The target was dynein axonemal heavy chain 10-like isoform X1 from Ruditapes philippinarum, possibly a single domain of it.

Target sequence: MTSSGQVIDDDRISRISVASNAVAAIPKSDLTETKSYAAPPQAVKDVLEAVMILVGYKGADLDWKNIKKVIGGTQFLKTIGDIDYEKISQETRAKAMNKVSEYSHESIKAISSATTIFYDWVIAVAKE

Starting nanobody (VHH): QVQLQESGGGLVQTGGSLRLSCKASGRTFGTILMAWSRQAPGKQREFVASIGWVNDFTYYSGSVKGRFTVSRDNAKETVYLQMNDLKPEDSAVYYCAAIEYDPDLPIADYERYWGRGTQVTVSS

Modelled complex:
């Protein structure tokens, strides 16, 4: 007789942990390709803006030049690992979700493998 | 498909230490996130700690950060939870969980597996 587990709040933190590990495992070549866009597809920009919002950037700091600088740096992975995900405000989570509300895992996957990993991370962190 | 077996629970005094183990079997250990959760009587199960396949990525709940350490031995297919400076509020059944990463699926659809749990009781 097996004990049944219930889906509870710890399920969200476990999903965030999986998604964060996946972000850390993105091949460097895929990150370089993402950064090579002078004008990225709108979906790529929207997803990465949502990432920036969730790690604490606001306003003018959400431009594509700054996004490229941040996601390519080794400090970014430390930031992902150090966030207190339980303390991200509902307002911040809602702002991030607004950037990606029109997309799905499948629609992003058709565009970019690396962006899909970031998209899944946004969903894990921000969606209720 | 993944089977998890916890061990190492028991009775310990406040301020003491315990080390929990969770043996995984059935699938490769390589792209599986391992996690610890706990459930005290009358409370919801809560997240404690996780360790992924990228060894630099551990995560701890605020209530245990600095006191608990999760680690992983891939050769033994085992994850450990070293619990130091234990408090009565740490008393719970501790569960091991495994979450398989699958980049082809939305994150909500990843497979999850749970162990049967091991009791930790911290006396005052």
């Amino acid at each position: 007789m097996t004990s049944s587990g219930q889906v509870i709040d710890d399920d969200r933190i476990s999903r965030i942990s999986v998604a964060s590990n996946a972000v850390a495992a993105i091949p460097k070549s895929d990150l370089t390709e993402t950064k090579s866009y002078a004008a990225p597809p709108q979906a790529v920009k929207d997803v990465l803006e949502a990432v920036m919002i969730l790690v604490g950037y606001k306003g003018a700091d959400l431009d594509w030049k700054n996004i490229k600088k941040v996601i390519g740096g080794t400090q970014f992975l430390k930031t992902i690992g150090d966030i207190d995900y339980e303390k991200i405000s509902q307002e911040t989570r809602a702002k991030a979700m607004n950037k990606v509300s029109e997309y799905s895992h499948e629609s992003i996957k058709a565009i970019s493998s690396a962006t899909t990993i970031f998209y899944d991370w946004v969903i894990a962190v921000a969606k209720e | 498909q993944v089977q998890l077996q916890e061990s190492g629970g028991g009775l310990v005094q406040t301020g003491g230490s315990l080390r929990l183990s969770c043996k995984a079997s059935g699938r490769t250990f390589g792209t599986i996130l391992m996690a610890w959760s706990r459930q005290a009587p009358g409370k919801q199960r809560e997240f404690v700690a996780s360790i992924g396949w990228v060894n630099d990525f551990t995560y701890y709940s605020g209530s245990v950060k600095g006191r608990f350490t999760v680690s992983r031995d891939n050769a033994k297919e085992t994850v450990y939870l070293q619990m130091n400076d234990l408090k009565p509020e740490d008393s719970a059944v501790y569960y091991c969980a495994a979450i398989e990463y699958d980049p082809d699926l939305p994150i909500a659809d990843y497979e999850r597996y749970w162990g049967r749990g091991t009791q930790v009781t911290v006396s005052s």

Numbering runs sequentially along each chain and follows no antibody scheme. The site was largely helical, centred on target residues Ile13 to Ala25, with neighbouring patches around Gly81, His105 and Asp120. The starting binder met the central stretch with all three binding loops (CDR1 to CDR3) and framework residue Phe47. All structures were modelled, so every binding effect here is a prediction rather than a measurement.

## Step 1: L105N and R112D

As for L105N with R112D, the binder ended up with worse predicted binding. Binder Arg112 had formed a salt bridge with target Asp11, despite lying near Arg15; aspartate made no lasting contact. Binder position 105 stayed peripheral. Losing the charge pair may have hurt, though the pose also moved.

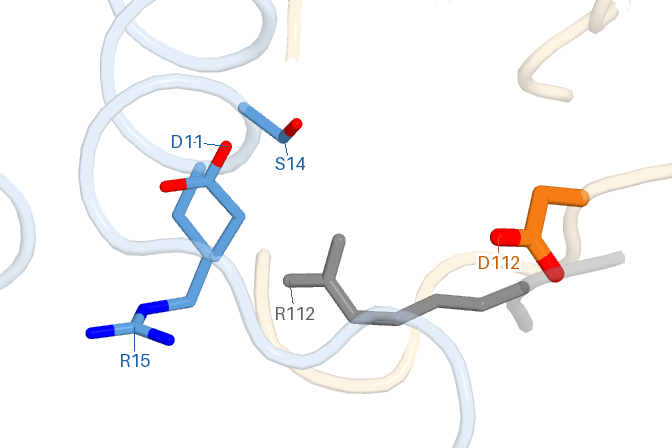
R112D beside target Asp11, Ser14 and Arg15, with the old side chain gray, the new orange and target residues blue. In every panel, a dashed line is a polar contact in that particular model; a bond that most other predictions lack is treated as absent in the text.

## Step 2: S50Y and Y59W

The takeaway for S50Y with Y59W was that predicted binding deteriorated. In CDR2, Tyr50 traded serine's hydrogen bond to target Ser17 for bonds to Asp10 and packing along the helix. Binder Trp59 kept target Ile13 and Tyr85 and added Ile16, Ser17 and Ser20. These richer contacts did not explain the decline.

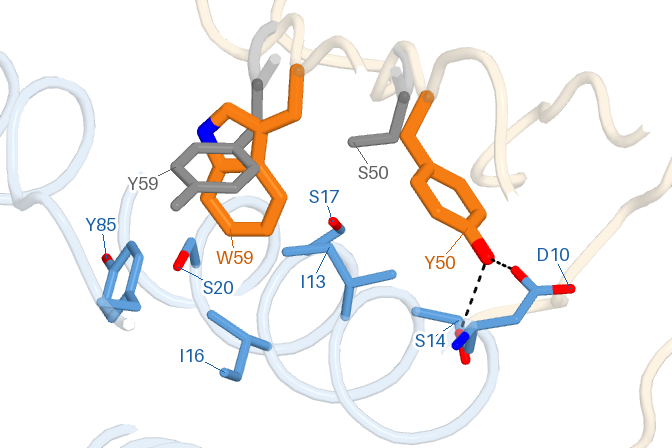
S50Y and Y59W with target Asp10, Ile13, Ser17 and Tyr85.

## Step 3: G52L and D104Q

As far as modelled binding went, G52L with D104Q was strongly detrimental. In CDR2, Leu52 pressed against target Asn21, which glycine had only grazed. In CDR3, Gln104 replaced a salt bridge to target Lys109 with a backbone hydrogen bond. The binder moved, and either crowding or the lost charge could have contributed.

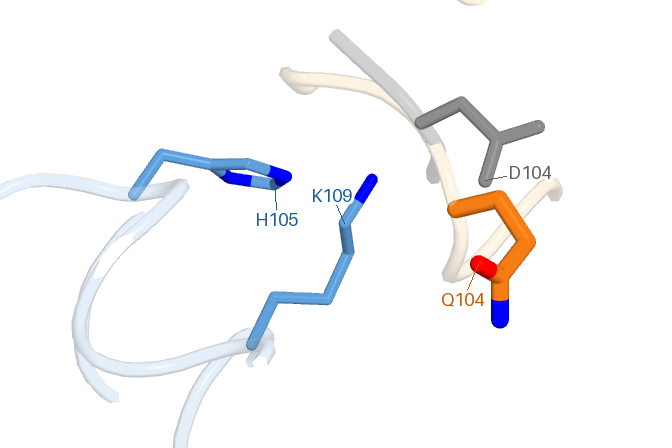
D104Q near target His105 and Lys109.

## Step 4: L105F and I107P

With L105F and I107P, the target was predicted to be held more tightly, and both entered the working design. In CDR3, Pro107 kept isoleucine's contacts with target Ala19 and Asp120 and exchanged Arg15 for Val18 as the pose adjusted. Phe105, like leucine, hardly reached the target. Proline may have stiffened the loop against a nonpolar patch, but neither swap was tested alone.

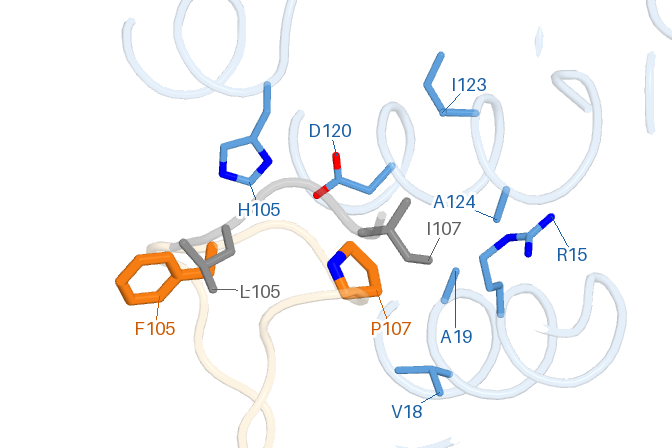
I107P and L105F with target Arg15, Val18, Ala19, His105 and Asp120.

## Step 5: I32F and G52L

After I32F and G52L, the binder ended up binding far worse in the model. CDR1's Phe32 leaned on target Asn21, and binder Leu52 met Asn21, Ala24 and Ala25, where the old residues had made only glancing contact. Two larger side chains may have overcrowded this spot.

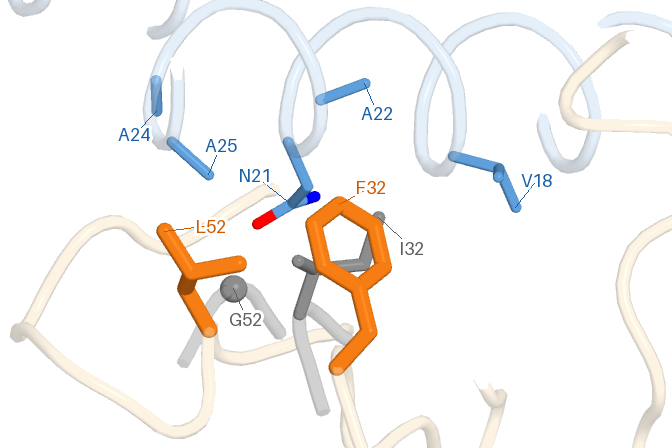
I32F and G52L around target Asn21, Ala24 and Ala25.

## Step 6: A35F and Y59L

For A35F with Y59L, predicted binding held steady, and neither was kept. Binder Phe35 reached target Ser14, which alanine had not. Binder Leu59 retained target Ile13 and Tyr85 but lost Ser17. A smaller hydrophobic residue seemed tolerable there, although gains elsewhere in the altered pose could have masked a cost.

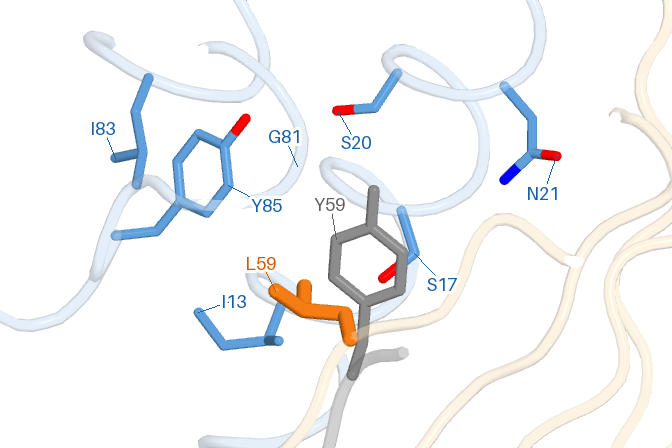
Y59L with target Ile13, Ser17 and Tyr85.

## Step 7: G52R and F57L

For computed binding, G52R with F57L was severely detrimental. Binder Gly52 had skimmed target Asn21, and Phe57 had rested on target Gly81. The variant could not be placed reliably, leaving no new contacts to interpret.

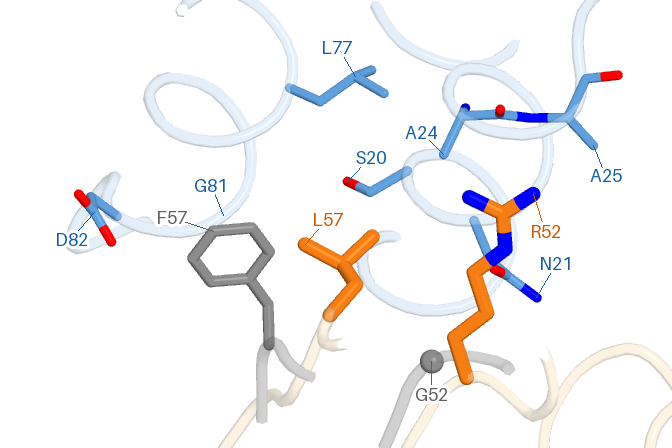
F57L and G52R near target Asn21, Leu77 and Gly81.

## Step 8: S50L and G52Y

Had S50L and G52Y been adopted, the expected hold on the target would have been far weaker. The small original CDR2 residues had lightly brushed target Ser17 and Asn21. No dependable arrangement emerged for their replacements, so lack of room remained only a plausible explanation.

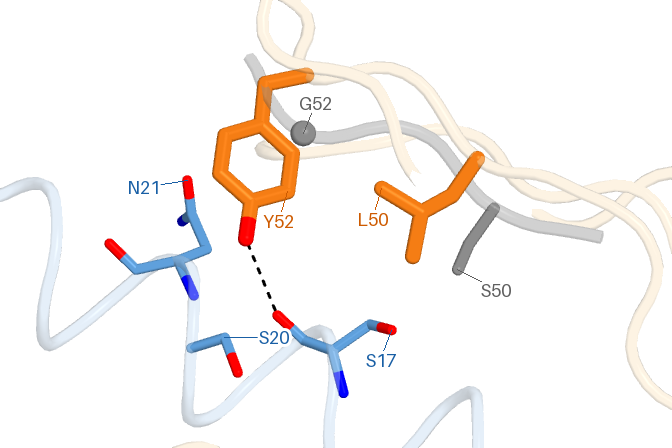
G52Y and S50L near target Ser17, Ser20 and Asn21.

## Step 9: A108G and E111P

As for A108G with E111P, the binder was predicted to bind better, and both joined the working design. Neither CDR3 position steadily touched the target before or after. The binder resettled, however: its Phe57 reached target Leu77, Tyr59 hydrogen-bonded to target Ser20, and Asp104 gained a backbone hydrogen bond with target His105. Glycine permits unusual turns and proline restricts the backbone, so a change in loop shape was a reasonable inference.

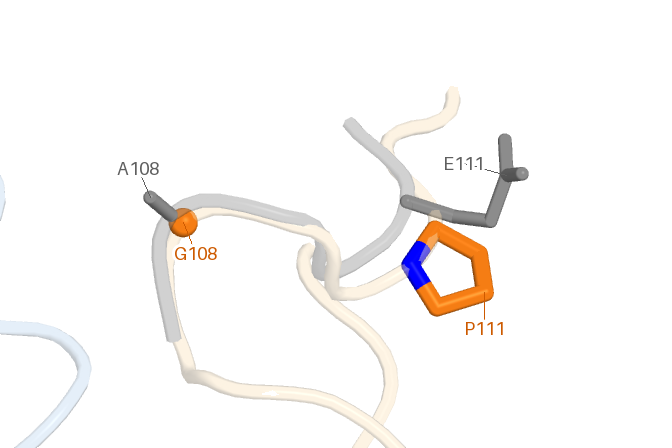
E111P and A108G, with no target residue near enough to draw.

## Step 10: N55T and F57Q

The takeaway for N55T with F57Q was little change in predicted binding, and the pair was left behind. In CDR2, Thr55 preserved asparagine's hydrogen bond to target Asn21. Binder Gln57 kept only target Gly81, losing Ser20, Ala24, Leu77 and Ile80. The contacts did not show why this cost so little.

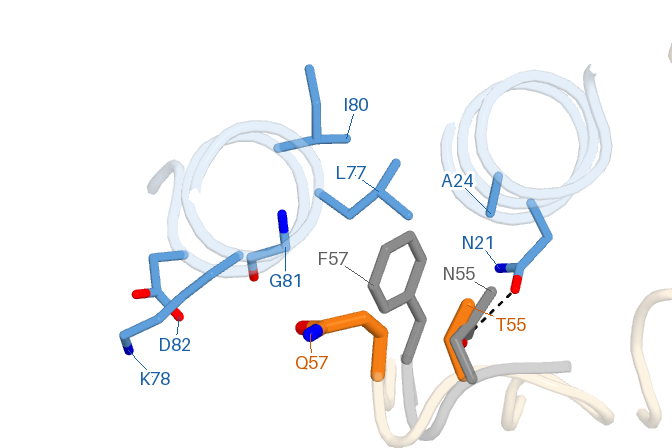
F57Q and N55T with target Asn21, Ala24, Leu77 and Gly81.

## Step 11: Y101V and P107Y

As far as predicted binding went, Y101V with P107Y was neutral and was not retained. Binder Val101 gave up target Ala22 and Ile117, while Tyr107 picked up those same residues, keeping Asp120 but leaving Val18 and Ala19. One CDR3 ring may have stood in for the other.

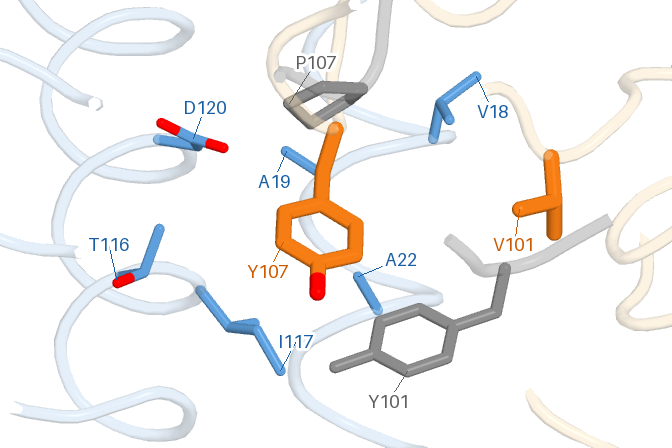
P107Y and Y101V with target Val18, Ala22, Ile117 and Asp120.

## Step 12: Y59R and Y110F

With Y59R and Y110F, the target was expected to be held more weakly. Binder Arg59 hydrogen-bonded to the backbone of target Gly81 and Ile83, but lost the Tyr85 packing and the Ser20 bond. CDR3's Phe110 kept target Val18 and lost Ala22. The new bonds apparently did not repay the combined losses.

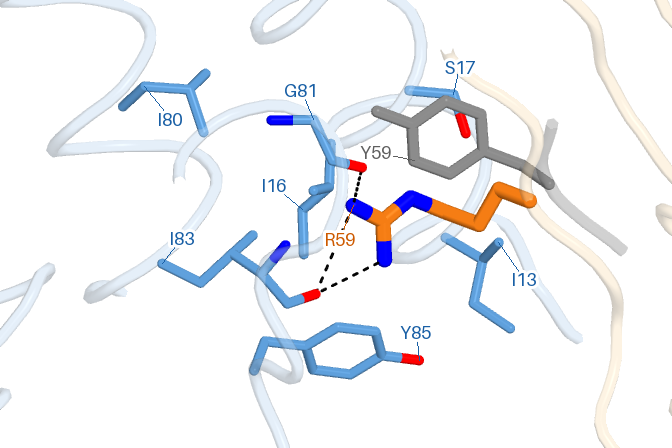
Y59R with target Ile13, Gly81, Ile83 and Tyr85.

## Step 13: N55G and F105L

N55G with F105L left the binder with worse computed binding. Binder Gly55 lost the hydrogen bond to target Asn21, and as the pose changed, binder Ile32 left Asn21 and Ala22. Binder position 105 remained marginal, which pointed to the CDR2 swap as the likelier cause.

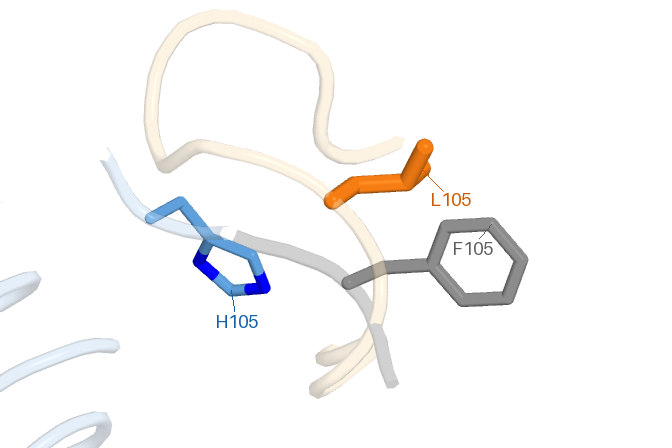
F105L beside target His105.

## Step 14: Y59R and F105Y

For Y59R with F105Y, modelled binding deteriorated. Binder Arg59 again exchanged target Tyr85 and Ser20 for bonds to the Gly81 and Ile83 backbone, while Tyr105 stayed at the fringe. A second decline with a different partner swap suggested that a charged side chain suited this partly hydrophobic patch poorly.

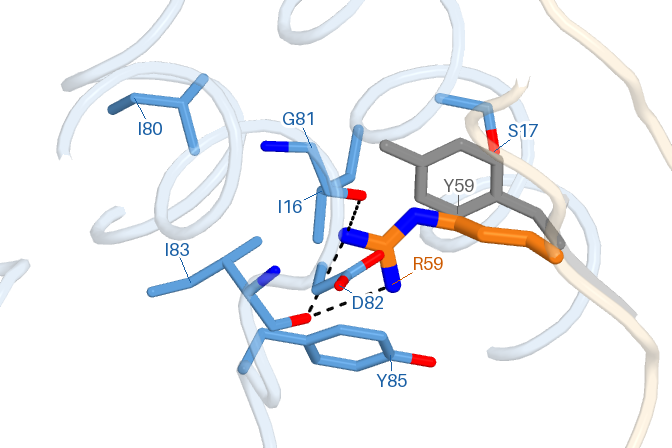
Y59R with target Ser17, Gly81, Ile83 and Tyr85.

## Step 15: N55Q and P107V

In terms of predicted binding, N55Q with P107V was neutral, so the working design stood. Binder Gln55 traded the bond to target Asn21 for contact with Ala24 and Leu77. Binder Val107 covered target Val18, Ala19 and Asp120 as proline had, adding a backbone hydrogen bond to Asp120. The Asn21 bond therefore appeared replaceable.

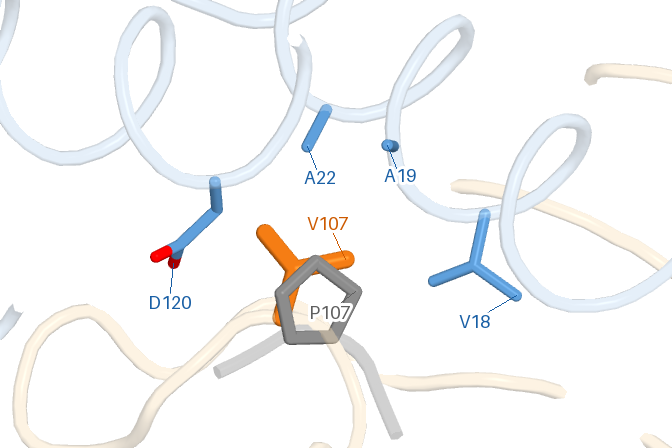
P107V with target Val18, Ala19, Ala22 and Asp120.

## Step 16: L33S and N55G

Had L33S and N55G been adopted, the predicted grip would have been much weaker. CDR1's Ser33 kept target Val18 but lost leucine's contact with Ser17, and Gly55 forfeited the bond to target Asn21. The drop exceeded that of step 13, suggesting that leucine's nonpolar bulk mattered.

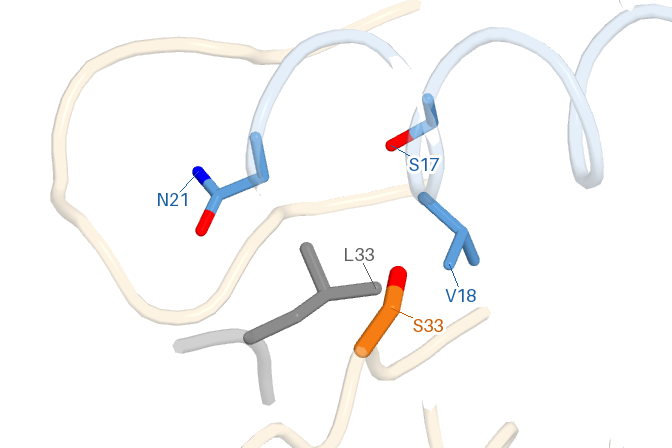
L33S with target Ser17, Val18 and Asn21.

## Step 17: T31I and F105L

As for T31I with F105L, the binder ended up with better predicted binding, and both were carried forward. CDR1 position 31 made no stable contact either way, and the restored Leu105 stayed peripheral. Binder Tyr101 gained target Ala25 and Asp104 a backbone hydrogen bond with target Lys109, while Tyr59 lost target Ser20 and Tyr85. These mixed changes offered no clear explanation.

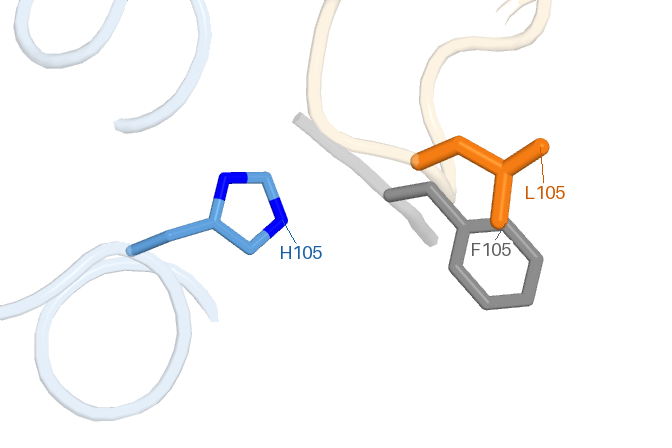
F105L near target His105.

## Step 18: L33I and G52R

The takeaway for L33I with G52R was that predicted binding deteriorated sharply. Binder Ile33 kept target Val18 and exchanged Ser17 for Asn21. Unlike glycine, Arg52 packed against and hydrogen-bonded to Asn21, but the binder shifted and its Ile32 lost target Asn21 and Ala22. Bulk at position 52 was again the suspected cause.

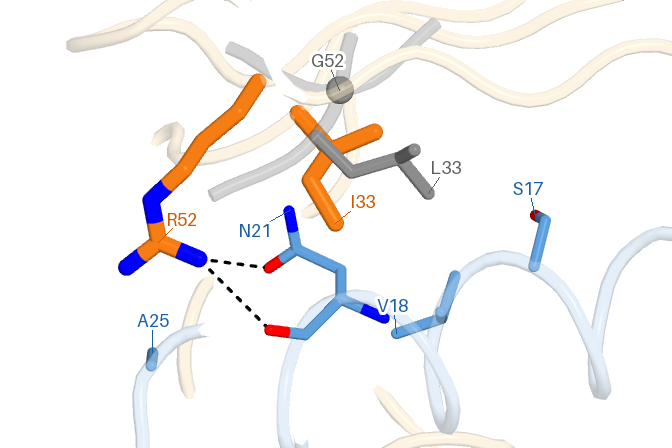
L33I and G52R with target Ser17, Val18, Asn21 and Ala25.

## The resulting design

The best design came from step 17. It carried T31I, I107P, A108G and E111P, had a confidently modelled interface, and was predicted to bind far better than the start.

Final sequence: QVQLQESGGGLVQTGGSLRLSCKASGRTFGIILMAWSRQAPGKQREFVASIGWVNDFTYYSGSVKGRFTVSRDNAKETVYLQMNDLKPEDSAVYYCAAIEYDPDLPPGDYPRYWGRGTQVTVSS

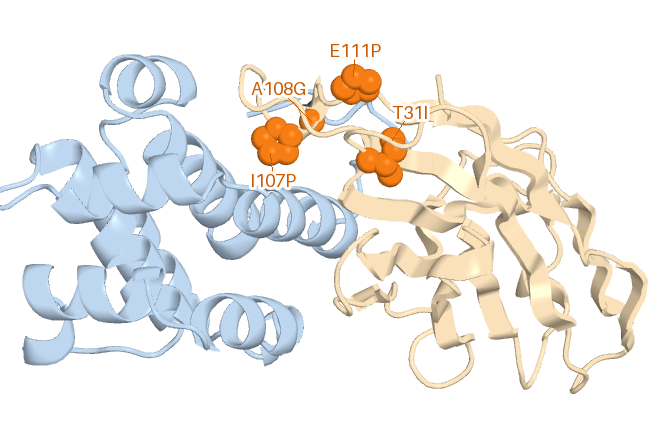
The final complex, with the target pale blue, the binder pale orange and side chains differing from the start as orange spheres.

The predictions favoured hydrophobic and aromatic coverage of the target's Ile13 to Ala25 stretch, supplied by binder Ile32, Leu33, Phe47, Tyr59, Tyr101, Pro107 and Tyr110. Small polar Ser50 and Asn55 added hydrogen bonds to target Ser17 and Asn21. Around this core, binder Phe57 met target Leu77 and Gly81, while binder Asp104, Pro106 and Trp114 met target Lys109, His105 and Ile8, respectively. Gains came with proline and glycine in CDR3 and with swaps outside the direct contacts, whereas extra contacts often brought no benefit.

Because swaps came in pairs, lessons about single positions remained inferences. The clearest was to keep Gly52, since every variant enlarging it was predicted to bind far worse. The predictions also disfavoured designs with arginine at 59, glycine at 55, serine at 33, a reversed charge at 112, or larger aromatics at both 50 and 59.